A minibinder against a DUF4168 domain-containing protein from Erythrobacteraceae

The binder covers a helical surface of its target, a DUF4168 domain-containing protein from Erythrobacteraceae. This surface combines a nonpolar stretch of alanine, leucine and methionine with polar amides, exposed aromatic rings and several acidic side chains. All structures here are predicted, and each statement about binding comes from evaluating those models, not from experiment.

Target sequence: MAKFPALFGAATALALTALGGTAQAEMSDASIEAYNRLADTANADKQQMQRELELMRAAPTTAEQCQHIENIRELGFDALASLNMMKQLASSSDDQSSYDSAQQAFEELESQLAKVRALRDQRCS

Starting binder sequence: MELLDVKINPDNKDEFMKAIEKEHKKKTGKPMTESQRIIIKLAIGNYGFYKGYRGDGPMSFAEFVLKILEKL

The 72-residue binder meets the target mainly through its second helix, which runs from target Ala30 and Ala34, past Leu89 and Met85, to Phe77. Its third helix brings lysines to the target's acidic residues. Each variant is built on and compared with the working design, the best sequence up to that point. All changes are in the binder.

The variant combining Ile39→Val and Leu42→Gln is predicted to weaken binding. In the second helix of the starting design, Ile39 rests against target Ala34, Arg37 and Leu38, and Leu42 against Met85 and Leu89. The variant yields no reliable bound model, so its contacts are unknown. A shorter side chain and a polar amide could each fit this largely nonpolar patch less well, but their effects cannot be separated.

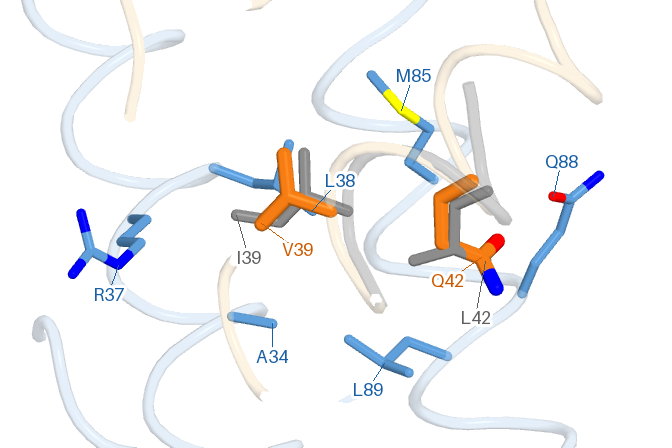
Ile39→Val and Leu42→Gln near target Ala34, Arg37, Leu38, Met85, Gln88 and Leu89, with old side chains in gray, new ones in orange and target residues in blue. Here and below, any dashes link polar atoms that lie close in one sampled model; a bond that most other predictions lack is treated as absent in the text.

Ile39→Asp, made alone, is predicted to weaken binding greatly. Again the binder cannot be placed with confidence. Although target Arg37 might seem a partner for aspartate, the likely cost is putting a charge against Ala34 and Leu38 while giving up the hydrocarbon surface of isoleucine.

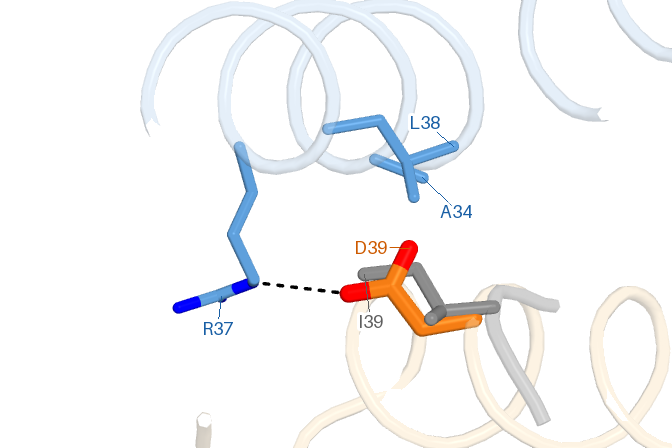
Ile39→Asp with target Ala34, Arg37 and Leu38.

With Leu69→Tyr in the third helix, binding is predicted to strengthen. Neither residue touches the target consistently, but nearby binder residues gain contacts: Phe64 with target Ala81, and Ile68 with target Met85. The tyrosine may act indirectly by adjusting how this helix sits. The variant becomes the working design.

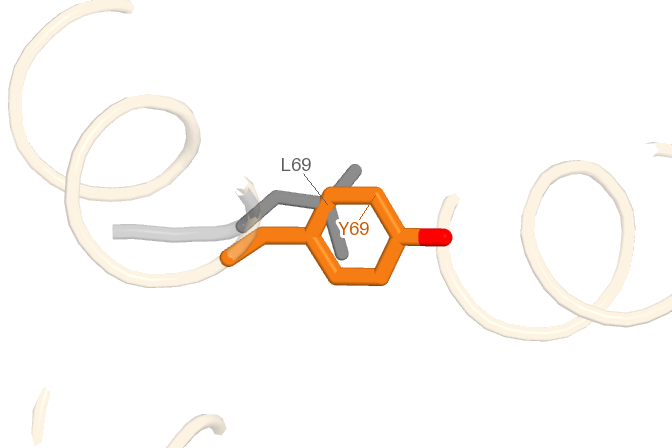
Leu69→Tyr, with no target residue close enough to be drawn.

Together, Glu34→Leu and Lys67→Ser are predicted to weaken binding. Leucine keeps the contact that binder Glu34 makes with target Ala30. In the third helix, however, Lys67 forms salt bridges with target Glu74 and Asp78, and the short, neutral serine has no lasting contact with the target. Lost charge pairing is the more evident explanation, although neither change is tested alone.

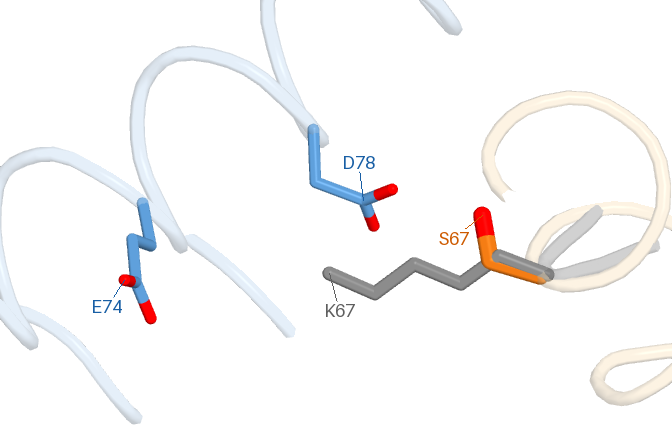
Lys67→Ser with target Glu74 and Asp78.

Asn46→His, in the second helix, weakens predicted binding. The asparagine hydrogen-bonds to target Asn84 and Gln88 while lying against Met85. Histidine still touches all of them, and binder Leu42 now reaches Gln88, but only the hydrogen bond to Asn84 survives. The added contact apparently does not make up for an amide that can pair with both polar neighbors.

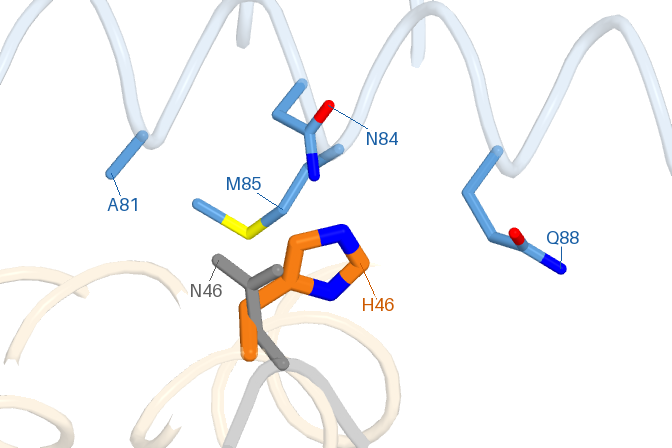
Asn46→His with target Ala81, Asn84, Met85 and Gln88.

For Gly45→Leu with Phe64→Leu, the prediction is weaker binding. Position 45, in the second helix, has no regular target contact as either residue. Leucine at position 64 loses the phenylalanine's contact with target Ala81, and the salt bridge that the working design has between binder Lys71 and target Asp78 also disappears. The smaller side chain may fall short of the surface, or the bulk added at position 45 may disturb the binder itself.

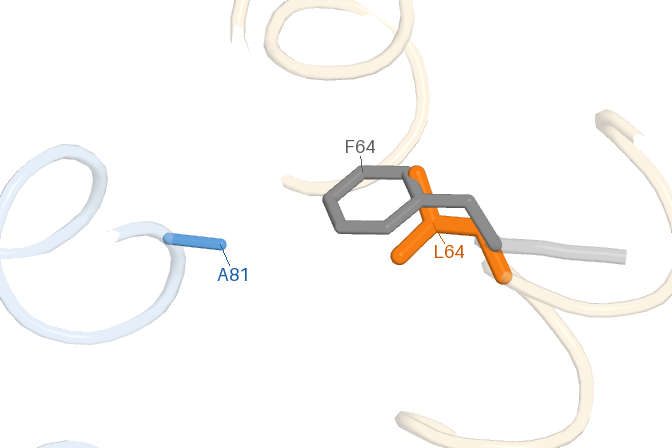
Phe64→Leu with target Ala81.

Ala43→Met is predicted to weaken binding. The alanine, in the second helix, only grazes target Met85, whereas methionine settles against it. Elsewhere, binder Tyr53 loses contact with target Glu110, and binder Ile68 with Met85. The longer side chain probably gains its local contact by shifting the surrounding interface.

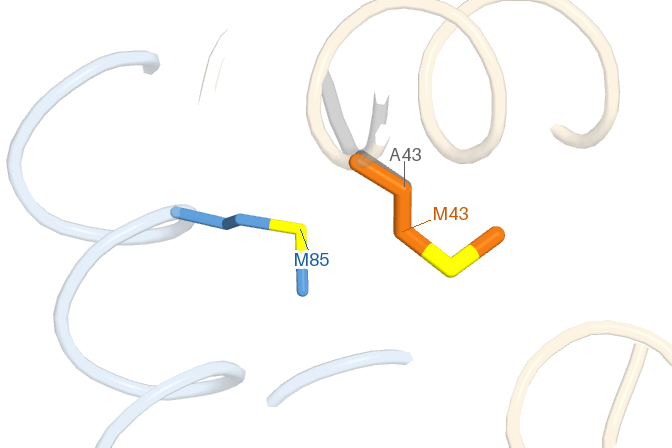
Ala43→Met with target Met85.

Weaker binding is predicted for Phe49→Leu. In the working design this ring in the second helix lies against target Asn84 and Phe106, and leucine retains only Asn84. Since both side chains are hydrophobic, the difference plausibly lies in the reach and flat aromatic face that let phenylalanine meet the target's ring.

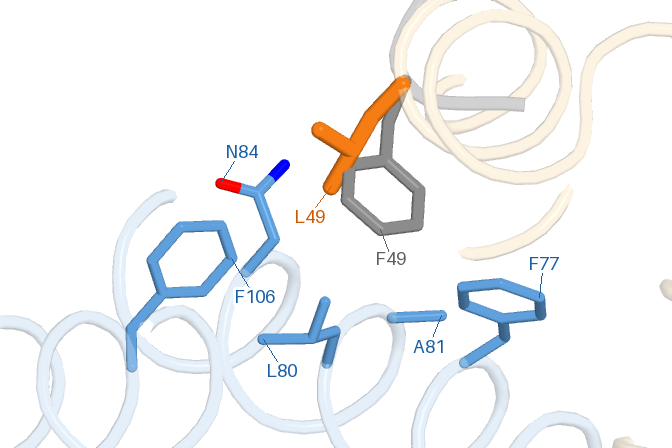
Phe49→Leu with target Phe77, Leu80, Ala81, Asn84 and Phe106.

The variant carrying Ala43→His is predicted to bind more weakly. Like methionine, histidine makes fuller contact with target Met85 than alanine does. Meanwhile, contacts vanish between binder Ile39 and target Leu38, Phe64 and target Ala81, and Lys67 and target Asp78. Two chemically different replacements thus give the same pattern, suggesting that position 43 has little room for bulk.

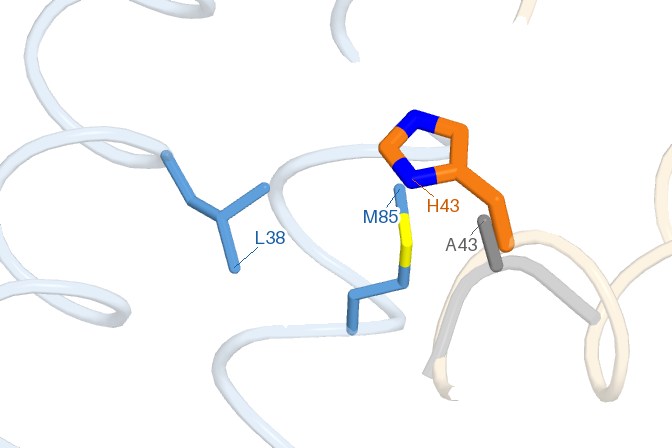
Ala43→His with target Leu38 and Met85.

Pairing Ile38→Met with Asn46→Arg is predicted to weaken binding. Binder Ile38, in the second helix, spans target Ala30, Ala34 and Leu89, and methionine trades the Leu89 contact for one with Ser31. Arginine lies along target Met85 and Gln88 but makes neither of the asparagine's hydrogen bonds. The latter loss agrees with the histidine result, though either change could contribute.

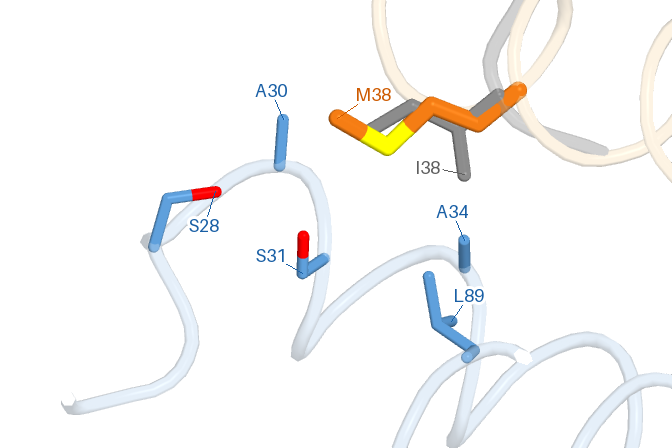
Ile38→Met with target Ser28, Ala30, Ser31, Ala34 and Leu89.

Ile38→Glu combined with Ile68→Thr greatly weakens predicted binding. The glutamate hydrogen-bonds to target Ser31 and still touches Leu89, but it leaves Ala30 and Ala34. Threonine keeps only a faint version of the contact between binder Ile68 and target Met85. Both changes replace hydrocarbon with polar groups at nonpolar sites, and this variant alone cannot apportion the loss.

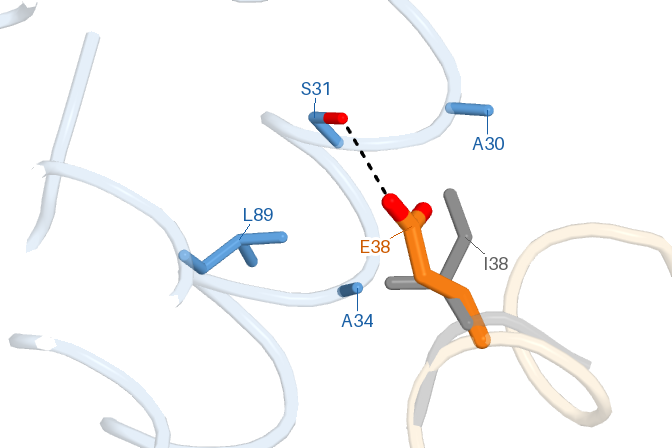
Ile38→Glu with target Ala30, Ser31, Ala34 and Leu89.

Val6→Gly and Ser35→Ala together are predicted to strengthen binding. Position 6 lies in a loop and does not engage the target before or after. At position 35, serine touches target Ala30, Glu33 and Ala34, and alanine stays against Glu33 and Ala34 in this model. No gained contact explains the result, although alanine favors a helix and spares the cost of burying a hydroxyl group. Both changes enter the working design, with the credit unresolved between them.

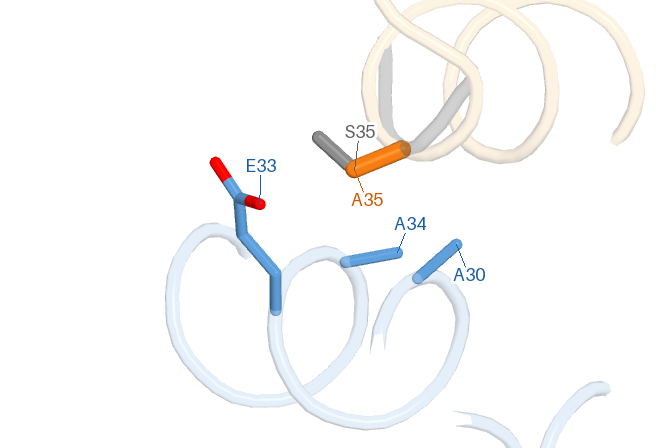
Ser35→Ala with target Ala30, Glu33 and Ala34.

With Leu42→Phe, predicted binding weakens. The ring keeps the leucine's contacts with target Met85 and Leu89 and adds one with Gln88. No lost contact accounts for the outcome. One inference is that this site depends on the shape of leucine, which a larger, rigid ring matches less well.

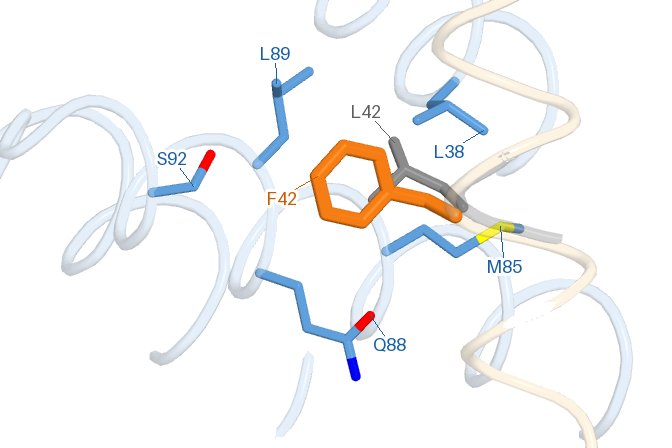
Leu42→Phe with target Leu38, Met85, Gln88, Leu89 and Ser92.

The loop changes Ile8→Pro and Gly57→Asn, made together, are predicted to strengthen binding. Neither position holds a contact with the target in either design. Binder Arg54, however, gains a salt bridge with target Glu70, while also approaching the like-charged Arg73. Altered loop geometry may reposition that end of the second helix, but the mechanism and the share of each change are uncertain. Both are carried forward.

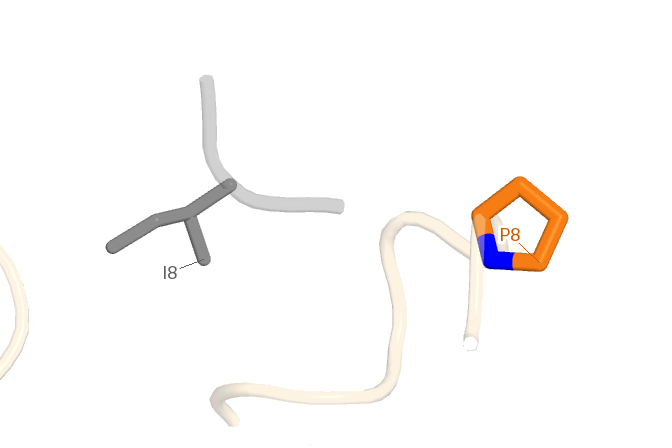
Ile8→Pro, with the old binder laid onto the new pose and no target residue close enough to be drawn.

Arg54→Lys leaves predicted binding essentially unchanged. Lysine preserves the salt bridge with target Glu74 and the contact with Phe77, losing both the bridge to Glu70 and the unfavorable closeness to Arg73. Elsewhere, binder Tyr53 gains a hydrogen bond to target Glu110, while binder Lys71 loses its bridge to Asp78. These gains and losses may roughly cancel, and the working design keeps arginine.

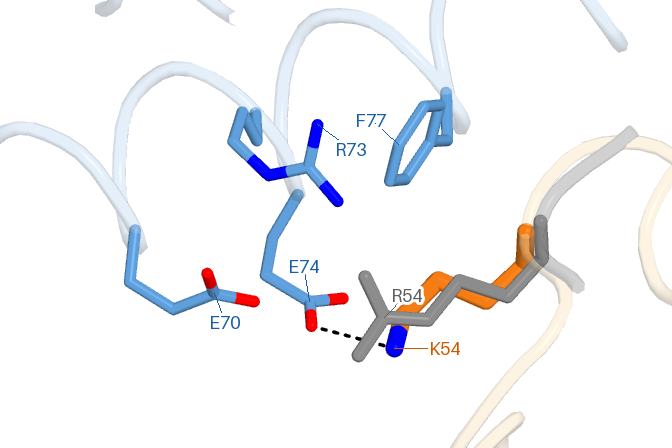
Arg54→Lys with target Glu70, Arg73, Glu74 and Phe77.

For Ala35→Leu with Leu42→Met, a large weakening of binding is predicted. Leucine at position 35 touches target Glu33 and Ala34 but not Ala30, which alanine reaches in the current working design. Methionine, like phenylalanine before it, adds target Gln88 to Met85 and Leu89. Binder Ile38 loses contact with Leu89, although Tyr53 gains a hydrogen bond to target Glu110. Crowding at the close approach of position 35 could pry the helix away, but the methionine may share responsibility.

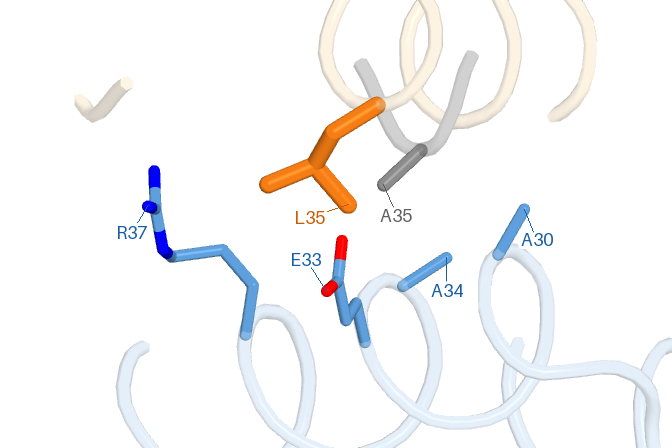
Ala35→Leu with target Ala30, Glu33, Ala34 and Arg37.

Changing the binder's C-terminal end with Lys71→Tyr and Leu72→Tyr is predicted to weaken binding sharply. Lys71 lies against target Thr41 and forms salt bridges with Asp45 and Asp78, while Leu72 only brushes Arg37. Neither tyrosine stays in touch with the target. New contacts from binder Tyr53 to target Glu110 and from Arg54 to target Glu74 do not compensate. Removing the positive charge beside the aspartates is the likeliest cause, though it is not isolated.

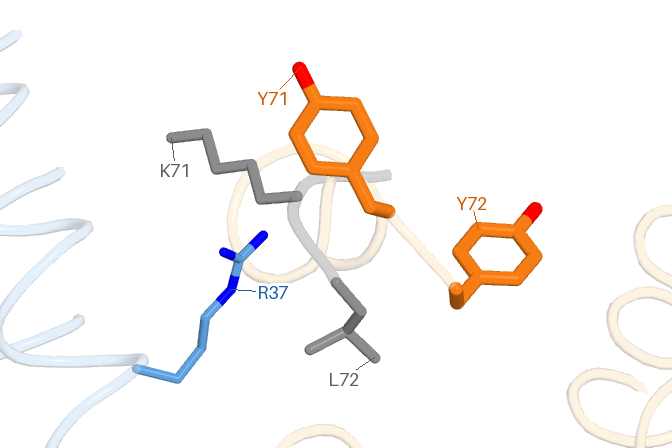
Lys71→Tyr and Leu72→Tyr near target Arg37, with the old binder laid onto the new pose.

Ile68→Asn makes little difference to predicted binding and is not adopted. The isoleucine's contact with target Met85 becomes marginal, much as it does with threonine. That contact therefore seems dispensable, which points to Ile38→Glu as the more probable source of the large loss in the earlier pair.

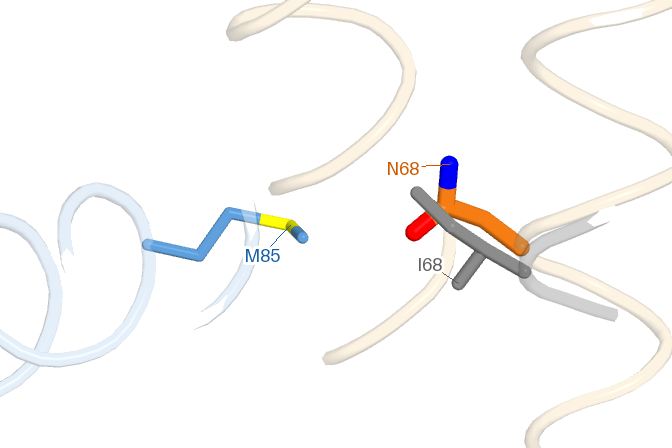
Ile68→Asn with target Met85.

The best design overall carries Val6→Gly, Ile8→Pro, Ser35→Ala, Gly57→Asn and Leu69→Tyr. It is predicted to bind far more strongly than the starting design, and its interface is modelled with confidence. Of these changes, only Ser35→Ala touches the target directly.

Final binder sequence: MELLDGKPNPDNKDEFMKAIEKEHKKKTGKPMTEAQRIIIKLAIGNYGFYKGYRGDNPMSFAEFVLKIYEKL

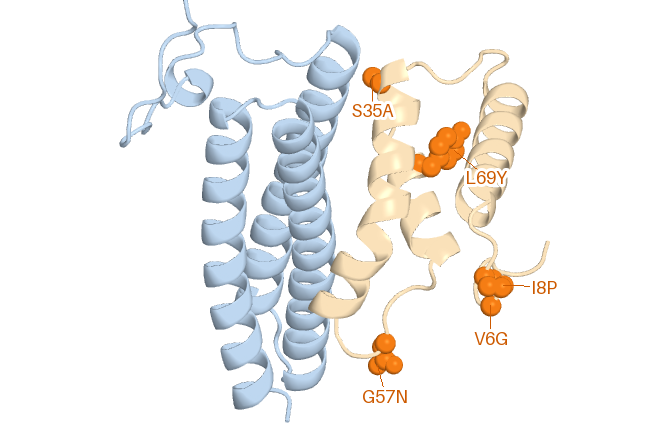
The whole final complex, with the target in pale blue, the binder in pale orange and side chains that differ from the start as orange spheres.

Against this target, the predictions favor a helix that lays branched nonpolar side chains along the patch formed by Ala30, Ala34, Leu38, Met85 and Leu89. In this binder they are Ile38, Ile39 and Leu42, with small alanines at positions 35 and 43. Farther along, the models prefer the amide of binder Asn46 for hydrogen bonds to target Asn84 and Gln88, and the ring of Phe49 for reaching target Phe106. Binder Phe64 against target Ala81 may also help, though it is only changed as part of a pair.

The target's acidic residues appear to call for positive partners: arginine or lysine at binder position 54 near Glu74, and lysines at 67 and 71 near Asp78 and Asp45, with the evidence for those two coming from paired changes. Position 68 tolerates a polar residue, and changes away from the interface can improve predicted binding. The predictions argue against acidic residues in the nonpolar patch, extra bulk at positions 42 and 43 and probably 35, and replacements that add surface contact while giving up the hydrogen bonds of Asn46.